Antibody mutations against a DUF370 domain-containing protein

The target is a DUF370 domain-containing protein from Bacillales.

Target sequence: MFIHLGGEKIIRSSELIAIFDLSMGKSSKISKQYIAEAMKNKQIEIIGEEENKSLVLTQSKVYYSPISSMTLKKRAHQLLTN

Starting antibody Fv, with heavy and light chains each numbered sequentially: VH: EVQLQESGPSLVKPSQTLSLTCSVTGDAVESGDWSWIRKFPGNKLEYMGYINVFDYAHYHPSLKSRISITRDTSKNQYYLQLNSVTTEDTATYYCASYSLSVWGAGTTVTVSS VL: DIVLTQSPATLSVTPGDSVSLSCRASQSVYRQLHWYQQKSHESPRLLIKYASRLVSGIPSRFSGSGSGTDFTLSINSVETEDFGMYFCQQVLIMPLTFGGGTKLEIK

Co-folded model of the target and the binder:
Amino acid sequence: MFIHLGGEKIIRSSELIAIFDLSMGKSSKISKQYIAEAMKNKQIEIIGEEENKSLVLTQSKVYYSPISSMTLKKRAHQLLTN
Amino acid sequence: EVQLQESGPSLVKPSQTLSLTCSVTGDAVESGDWSWIRKFPGNKLEYMGYINVFDYAHYHPSLKSRISITRDTSKNQYYLQLNSVTTEDTATYYCASYSLSVWGAGTTVTVSS
Amino acid sequence: DIVLTQSPATLSVTPGDSVSLSCRASQSVYRQLHWYQQKSHESPRLLIKYASRLVSGIPSRFSGSGSGTDFTLSINSVETEDFGMYFCQQVLIMPLTFGGGTKLEIK
């Protein structure tokens, strides 16, 4: 099953580890440290032609996505129930 | 309007550390993502890295062992540190917004004995 | 790293000529390619975002096209102020990379 991250990027739902809202890191030192640690040693890909709203973590890659974290989480949940 | 200005030494000796400052006006340094770029003699541009809103810094692989990008919200500045420089690090250094839509004027650094 | 190859290295023209500058990527970057102009003693200026999106304030004589691996910057009726260096940049995968540049000079 696949999740669309915006632009031309599609990933398998099994690759997904976490989805973060790009605005939430600004408000918590502990949350920022966790996200920064999770990004280490991963290839970074920047999706789409619009302001990025979410950060999508997988095993080997981090994606900056123009789609909100709420929308991506809904897409992931819908795939799990099918 | 966002404005960026580089400052630091124009001459550094080999094996020393190059330290540059970017002063940001018109935006809060903690609210954006910020980059360092350099242009070598011969007009080759290199994206050195950036720091994001989560304080994660991503570096060009060739620089990863000796580069550091950090920021200081109290001064509204962000910094480049490049350790163990050689003459091959002679370049014009630019700070820029993440989107590279806003650039500083650039500062030329010569690495020489 | 994604390598960007710009051609020609130098392009000599007379004001009023129309020109095209090429940028070729070593792998697909979709439309994630930007174009910059840099004149002597100035910082780079962003001209085109995402292959074809003209930046506000840039003259309409500039245009961009392409996707995947082959990209073109076009200047319709070159003006004297247009002479300088032009760089392409891929903005898809870190590390972001620039092409080697094309020098646009007066004939």

All structures and binding outcomes here are computer predictions, judged by a model's score for the interface, and none has been measured.

1. Q: What does heavy Tyr56→Val + light Arg53→Tyr do to the starting design, the first incumbent? A: The pair is predicted to be deleterious. Heavy Val56 keeps target Ala36 and Met39 and adds Ile35, but no longer reaches Lys40 or Ile44. Light Tyr53 still hydrogen-bonds to target Glu49 but cannot replace arginine's salt bridge. Either loss could be responsible.

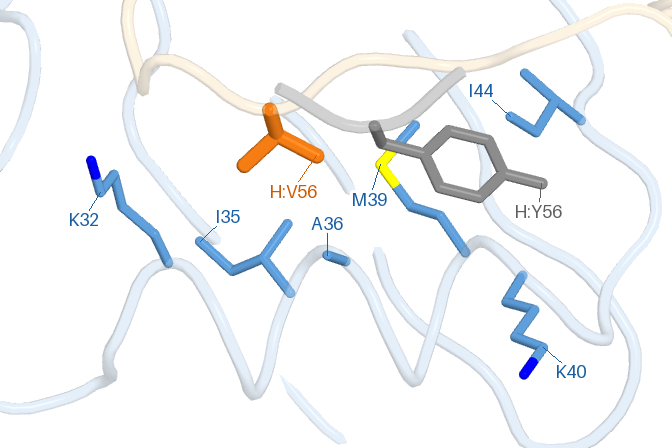
Heavy Tyr56→Val, with the old side chain gray, the new one orange, and target residues including Ala36, Met39 and Ile44 blue. Only one of the repeated predictions is pictured each time, with dashes for its possible hydrogen bonds; the text goes by what most predictions agree on, which may be fewer bonds.

2. Q: How does light Tyr50→Lys fare? A: It is inferior by the score. Both side chains rest against target Glu49, and lysine forms no salt bridge despite its complementary charge. The aromatic ring probably offers the better packing surface.

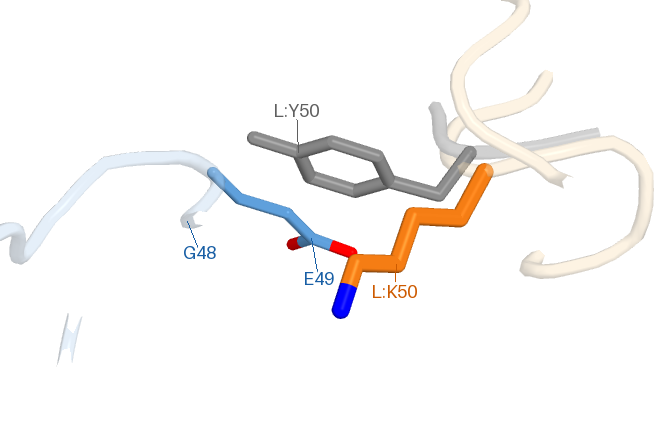
Light Tyr50→Lys beside target Gly48 and Glu49.

3. Q: What follows from heavy Phe54→Trp + light Tyr30→Asn? A: The predicted effect is deleterious. Heavy Trp54 retains target Leu22, Ile35 and Leu55 and adds Phe20 and Lys32, while light Asn30 largely gives up tyrosine's contact with target Glu8. The bulkier ring may fit less well, or the lost packing may outweigh any gain.

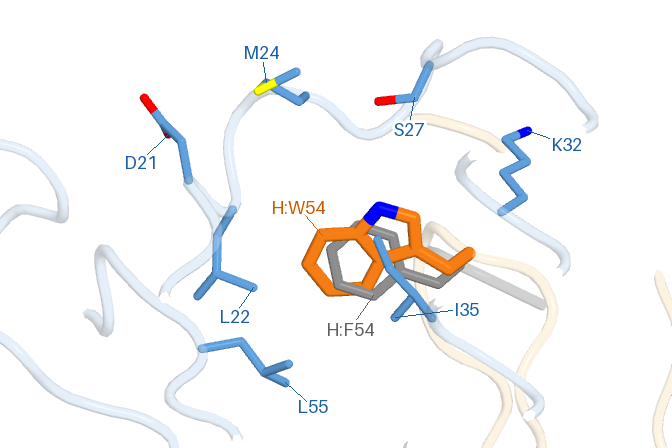
Heavy Phe54→Trp among target Leu22, Lys32, Ile35 and Leu55.

4. Q: How does light Tyr50→Arg + light Arg53→Lys compare with the incumbent? A: It is inferior by the score. Light Arg50 stays against target Glu49 and adds a hydrogen bond to the Gly48 backbone. Light Lys53 preserves the salt bridge to target Glu49 but loses the bond to its backbone. As in step 2, removing the ring may contribute.

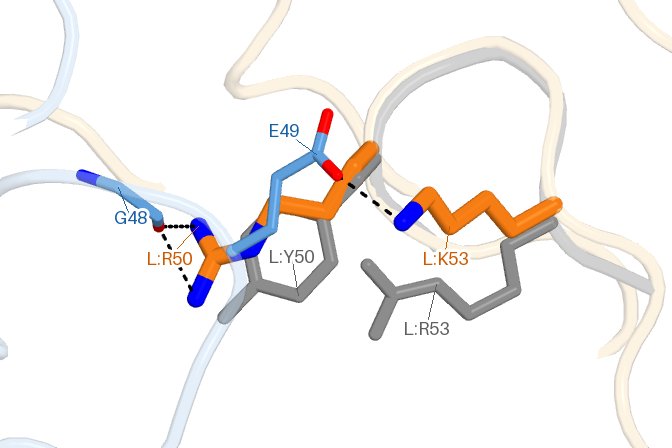
Light Tyr50→Arg + light Arg53→Lys near target Gly48 and Glu49.

5. Q: What about light Arg31→Val + light Leu96→Phe? A: This is predicted to be strongly deleterious. Valine cannot make the salt bridge from light Arg31 to target Glu49, and phenylalanine adds bulk where light Leu96 only grazes target Ile46. The variant cannot be placed reliably on the target, so the cause remains open.

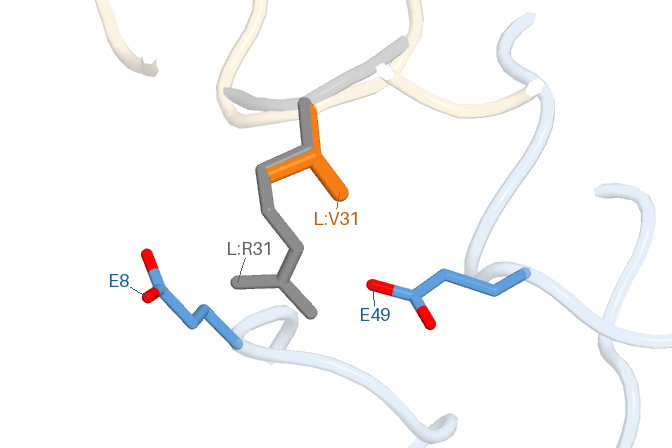
Light Arg31→Val with target Glu8 and Glu49.

6. Q: What is the effect of heavy His58→Tyr? A: It is predicted to be beneficial, and the variant becomes the incumbent. Both rings lie against target Ile44. The larger, less polar tyrosine plausibly covers this hydrophobic strand residue better.

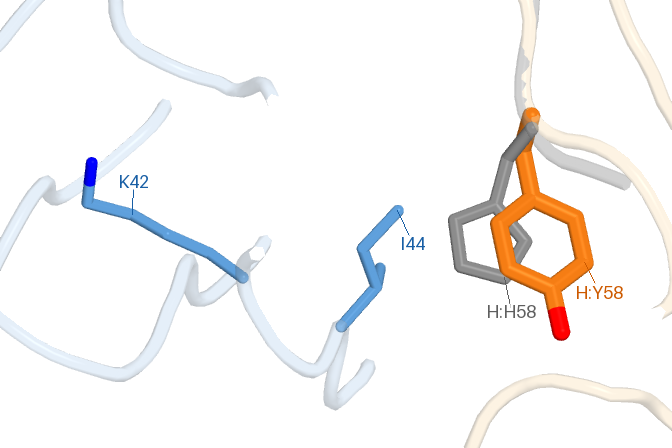
Heavy His58→Tyr beside target Lys42 and Ile44.

7. Q: Where does light Arg31→Gly + light Arg53→Tyr rank? A: By the score, it is inferior. Both arginines form salt bridges with target Glu49, and neither replacement holds a lasting contact. Gains elsewhere, including heavy Tyr98 against target Ile46, apparently cannot make up for leaving that acid without these partners.

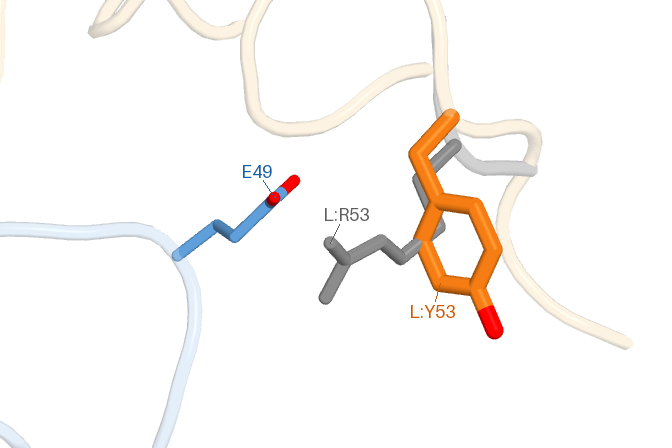
Light Arg53→Tyr near target Glu49.

8. Q: What happens with heavy Asn52→Asp? A: The prediction is strongly deleterious. The hydrogen bond to target Tyr64 survives, and packing elsewhere shows both gains and losses, so contacts alone do not explain so large a drop. One possibility is the cost of burying a negative charge near target Met39 and Leu55.

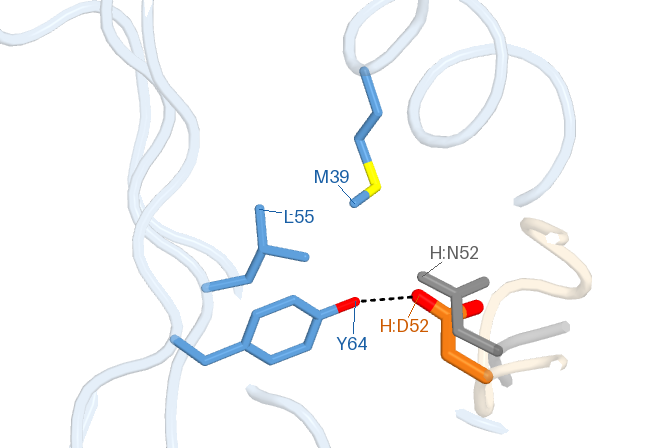
Heavy Asn52→Asp among target Met39, Leu55 and Tyr64.

9. Q: How does heavy Tyr56→Phe + light Tyr50→Arg perform? A: It is inferior by the score. Heavy Phe56 keeps tyrosine's contacts with target Ala36, Met39, Lys40 and Ile44, while light Arg50 again meets target Glu49 and bonds to the Gly48 backbone. Suspicion falls on the light mutation, since steps 2 and 4 also replace that tyrosine and lose ground.

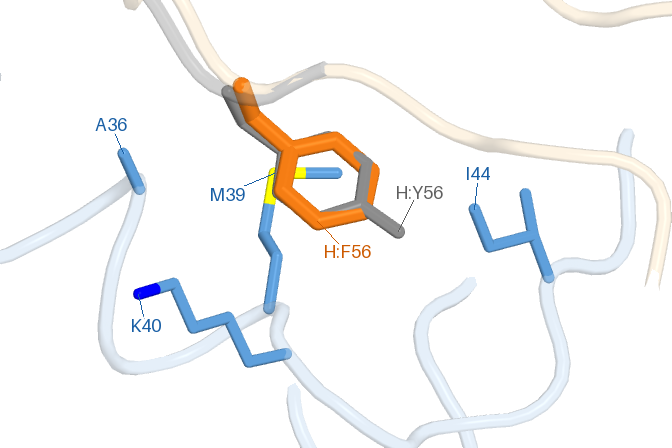
Heavy Tyr56→Phe with target Ala36, Met39, Lys40 and Ile44.

10. Q: What does heavy Phe54→Ser do? A: It is far inferior by the score. The incumbent's ring nestles among target Leu22, Met24, Ile35 and Leu55, whereas the serine variant yields no trustworthy arrangement of the complex. A small polar side chain probably leaves this hydrophobic patch without its anchor.

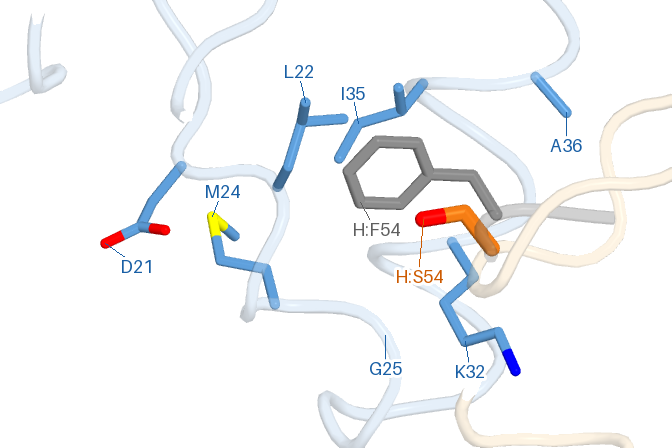
Heavy Phe54→Ser, overlaid on the incumbent's pose, near target Leu22, Met24 and Ile35.

11. Q: How does heavy Tyr56→Phe + heavy Tyr98→Phe fare? A: The pair is superior by the score, and both mutations carry forward. Heavy Phe56 keeps the same partners. Heavy Phe98 settles against target Ile46, which tyrosine only brushes, and heavy Lys64 gains a hydrogen bond to target Asn41. Shedding hydroxyls may suit these largely nonpolar surfaces, though neither mutation is tested alone.

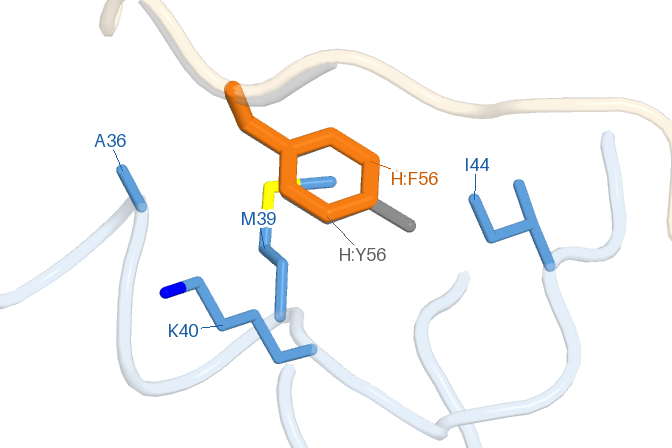
Heavy Tyr56→Phe beside target Ala36, Met39, Lys40 and Ile44.

12. Q: What results from heavy Tyr58→Arg + light Met94→Ile? A: The pair is predicted to be neutral, and the incumbent stays. Both positions still contact target Ile44, and light Ile94 keeps the main-chain hydrogen bond to it. Heavy Arg58 adds bonds to the target backbone at Met39 and Lys42, but heavy Lys64 loses its bond to target Asn41. Gains and losses may cancel.

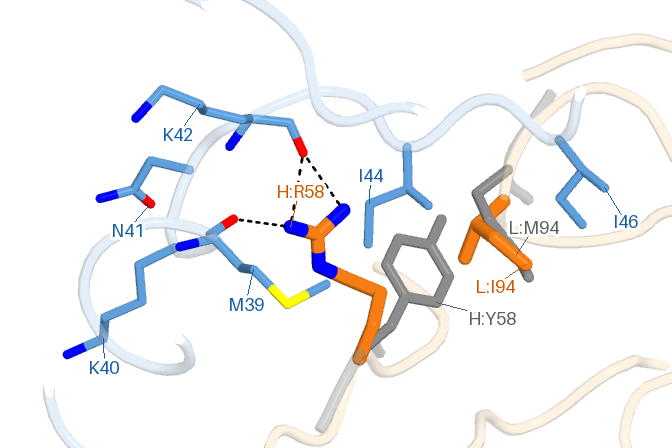
Heavy Tyr58→Arg + light Met94→Ile near target Met39, Lys42 and Ile44.

13. Q: What about heavy Asn52→Phe? A: It is predicted to be deleterious. The ring reaches target Leu22, Met39, Leu55 and Tyr64 but sacrifices the hydrogen bond to Tyr64, and heavy Tyr50 loses its packing against target Ile44 and Tyr64. With step 8, this suggests a site suited to a small, uncharged polar residue.

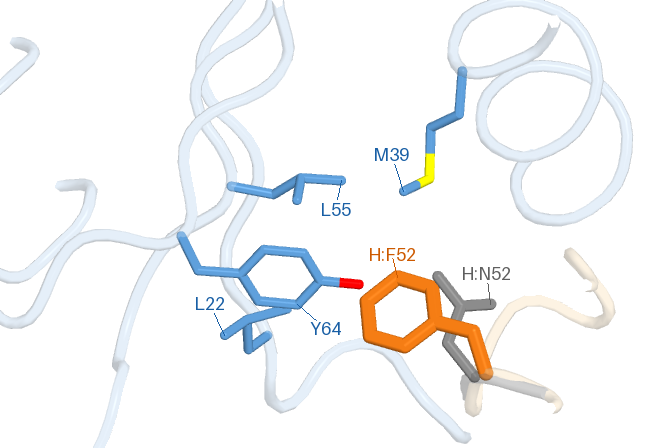
Heavy Asn52→Phe among target Leu22, Met39, Leu55 and Tyr64.

14. Q: Where does heavy Asp33→Met + light Val91→Gly rank? A: It is superior by the score and becomes the incumbent. Heavy Met33 lies against target Tyr64, which aspartate scarcely reaches, and heavy Val53 and Phe54 gain contacts with target Leu22 and Phe20, respectively. Light 91 only skims target Ile46 before and after. Replacing a charge with nonpolar packing is a plausible explanation, although the mutations are not separated.

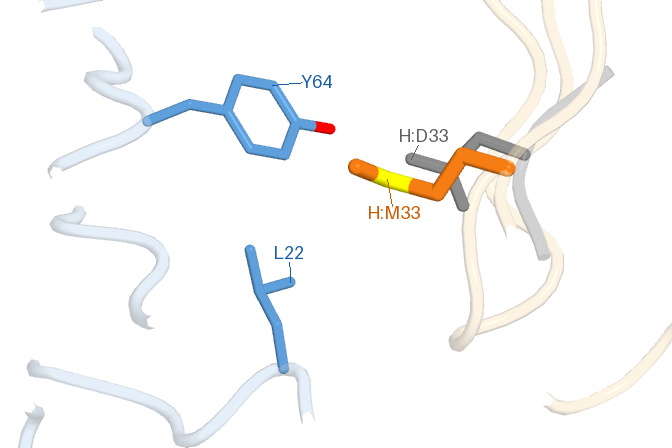
Heavy Asp33→Met beside target Leu22 and Tyr64.

15. Q: What is the effect of light Arg31→Lys? A: It is predicted to be neutral and is not kept. Lysine remains positive but loses the salt bridge, hardly meeting target Glu49. This particular bridge therefore seems dispensable, perhaps because light Arg53 still pairs with the acid.

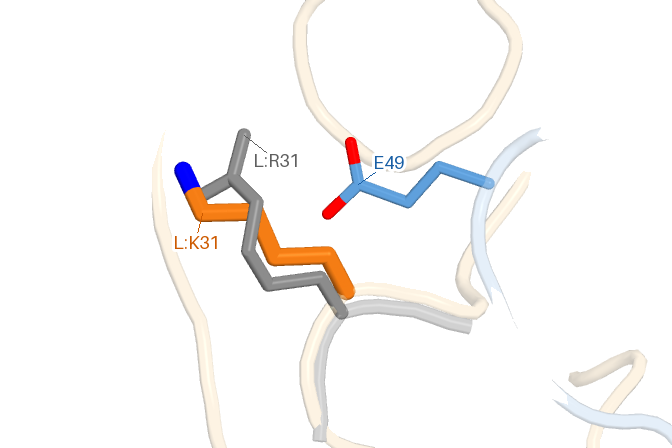
Light Arg31→Lys near target Glu49.

16. Q: How does light Gly91→Leu compare? A: It is about level by the score, so glycine stays. Leucine packs against target Ile46, which glycine only grazes, yet the added contact brings no clear predicted benefit. This tolerance hints that heavy Met33 matters more in step 14.

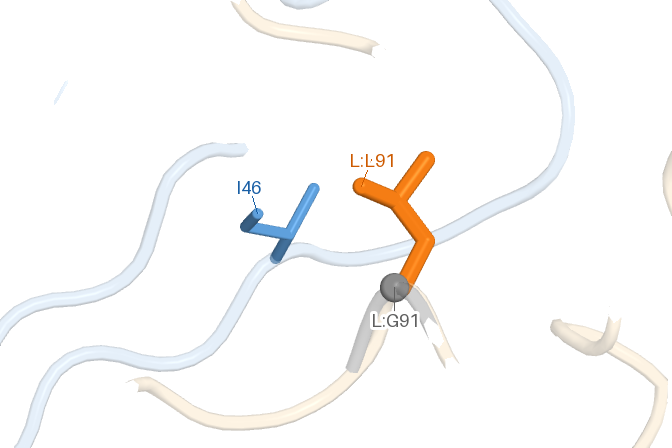
Light Gly91→Leu beside target Ile46.

17. Q: What follows from light Tyr30→Phe + light Leu92→Arg? A: The predicted effect is neutral, leaving the incumbent in place. Light Phe30 keeps the ring against target Glu8. Light Arg92 retains the packing with target Glu45 and the main-chain bond to Ile46, and adds a salt bridge to Glu45. That gain may be offset by light Gln32 losing its bond to the target Gly48 backbone.

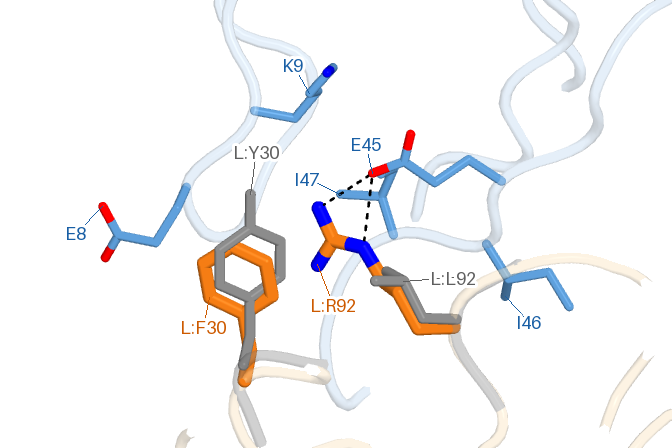
Light Tyr30→Phe + light Leu92→Arg with target Glu8, Glu45 and Ile46.

The best design overall comes from step 14 and is far superior to the start by the score, with a confidently predicted interface. It carries heavy Asp33→Met + heavy Tyr56→Phe + heavy His58→Tyr + heavy Tyr98→Phe + light Val91→Gly.

Final sequence: VH: EVQLQESGPSLVKPSQTLSLTCSVTGDAVESGMWSWIRKFPGNKLEYMGYINVFDFAYYHPSLKSRISITRDTSKNQYYLQLNSVTTEDTATYYCASFSLSVWGAGTTVTVSS VL: DIVLTQSPATLSVTPGDSVSLSCRASQSVYRQLHWYQQKSHESPRLLIKYASRLVSGIPSRFSGSGSGTDFTLSINSVETEDFGMYFCQQGLIMPLTFGGGTKLEIK

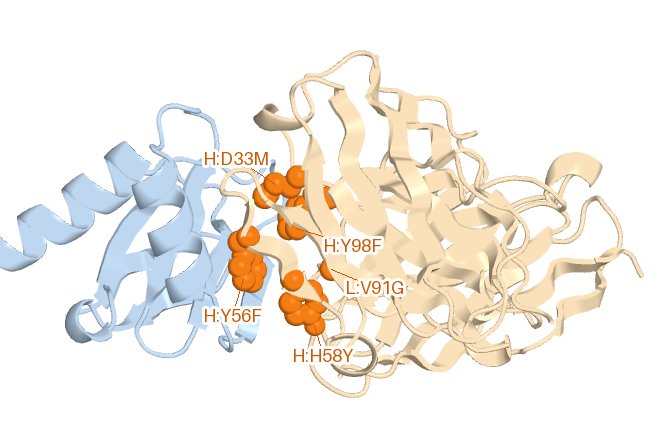
The final complex, with the target pale blue, the binder pale orange, and side chains that differ from the start as orange spheres.

The predictions favor a heavy chain that covers the target's hydrophobic surface. Heavy Phe54 appears to anchor it among target Leu22, Ile35 and Leu55, supported by heavy Phe56 on the target helix at Ala36 and Met39, and heavy Tyr58 on target Ile44. Around target Tyr64 and Ile46, the favored combination is nonpolar heavy Met33 and Phe98, with uncharged heavy Asn52 and Tyr50 hydrogen-bonding to target Tyr64.

On the light chain, they favor aromatic Tyr50 and positive charge, supplied by Arg53 and Arg31, around target Glu49. Light 92 and 94 bond to the target strand at Ile46 and Ile44 through the main chain and, like light 91, seem to tolerate other side chains.

The changes to avoid, by these predictions, are a small polar residue at heavy 54, an acid or bulky ring at heavy 52, a basic residue in place of light Tyr50, and removal of both positive charges facing target Glu49.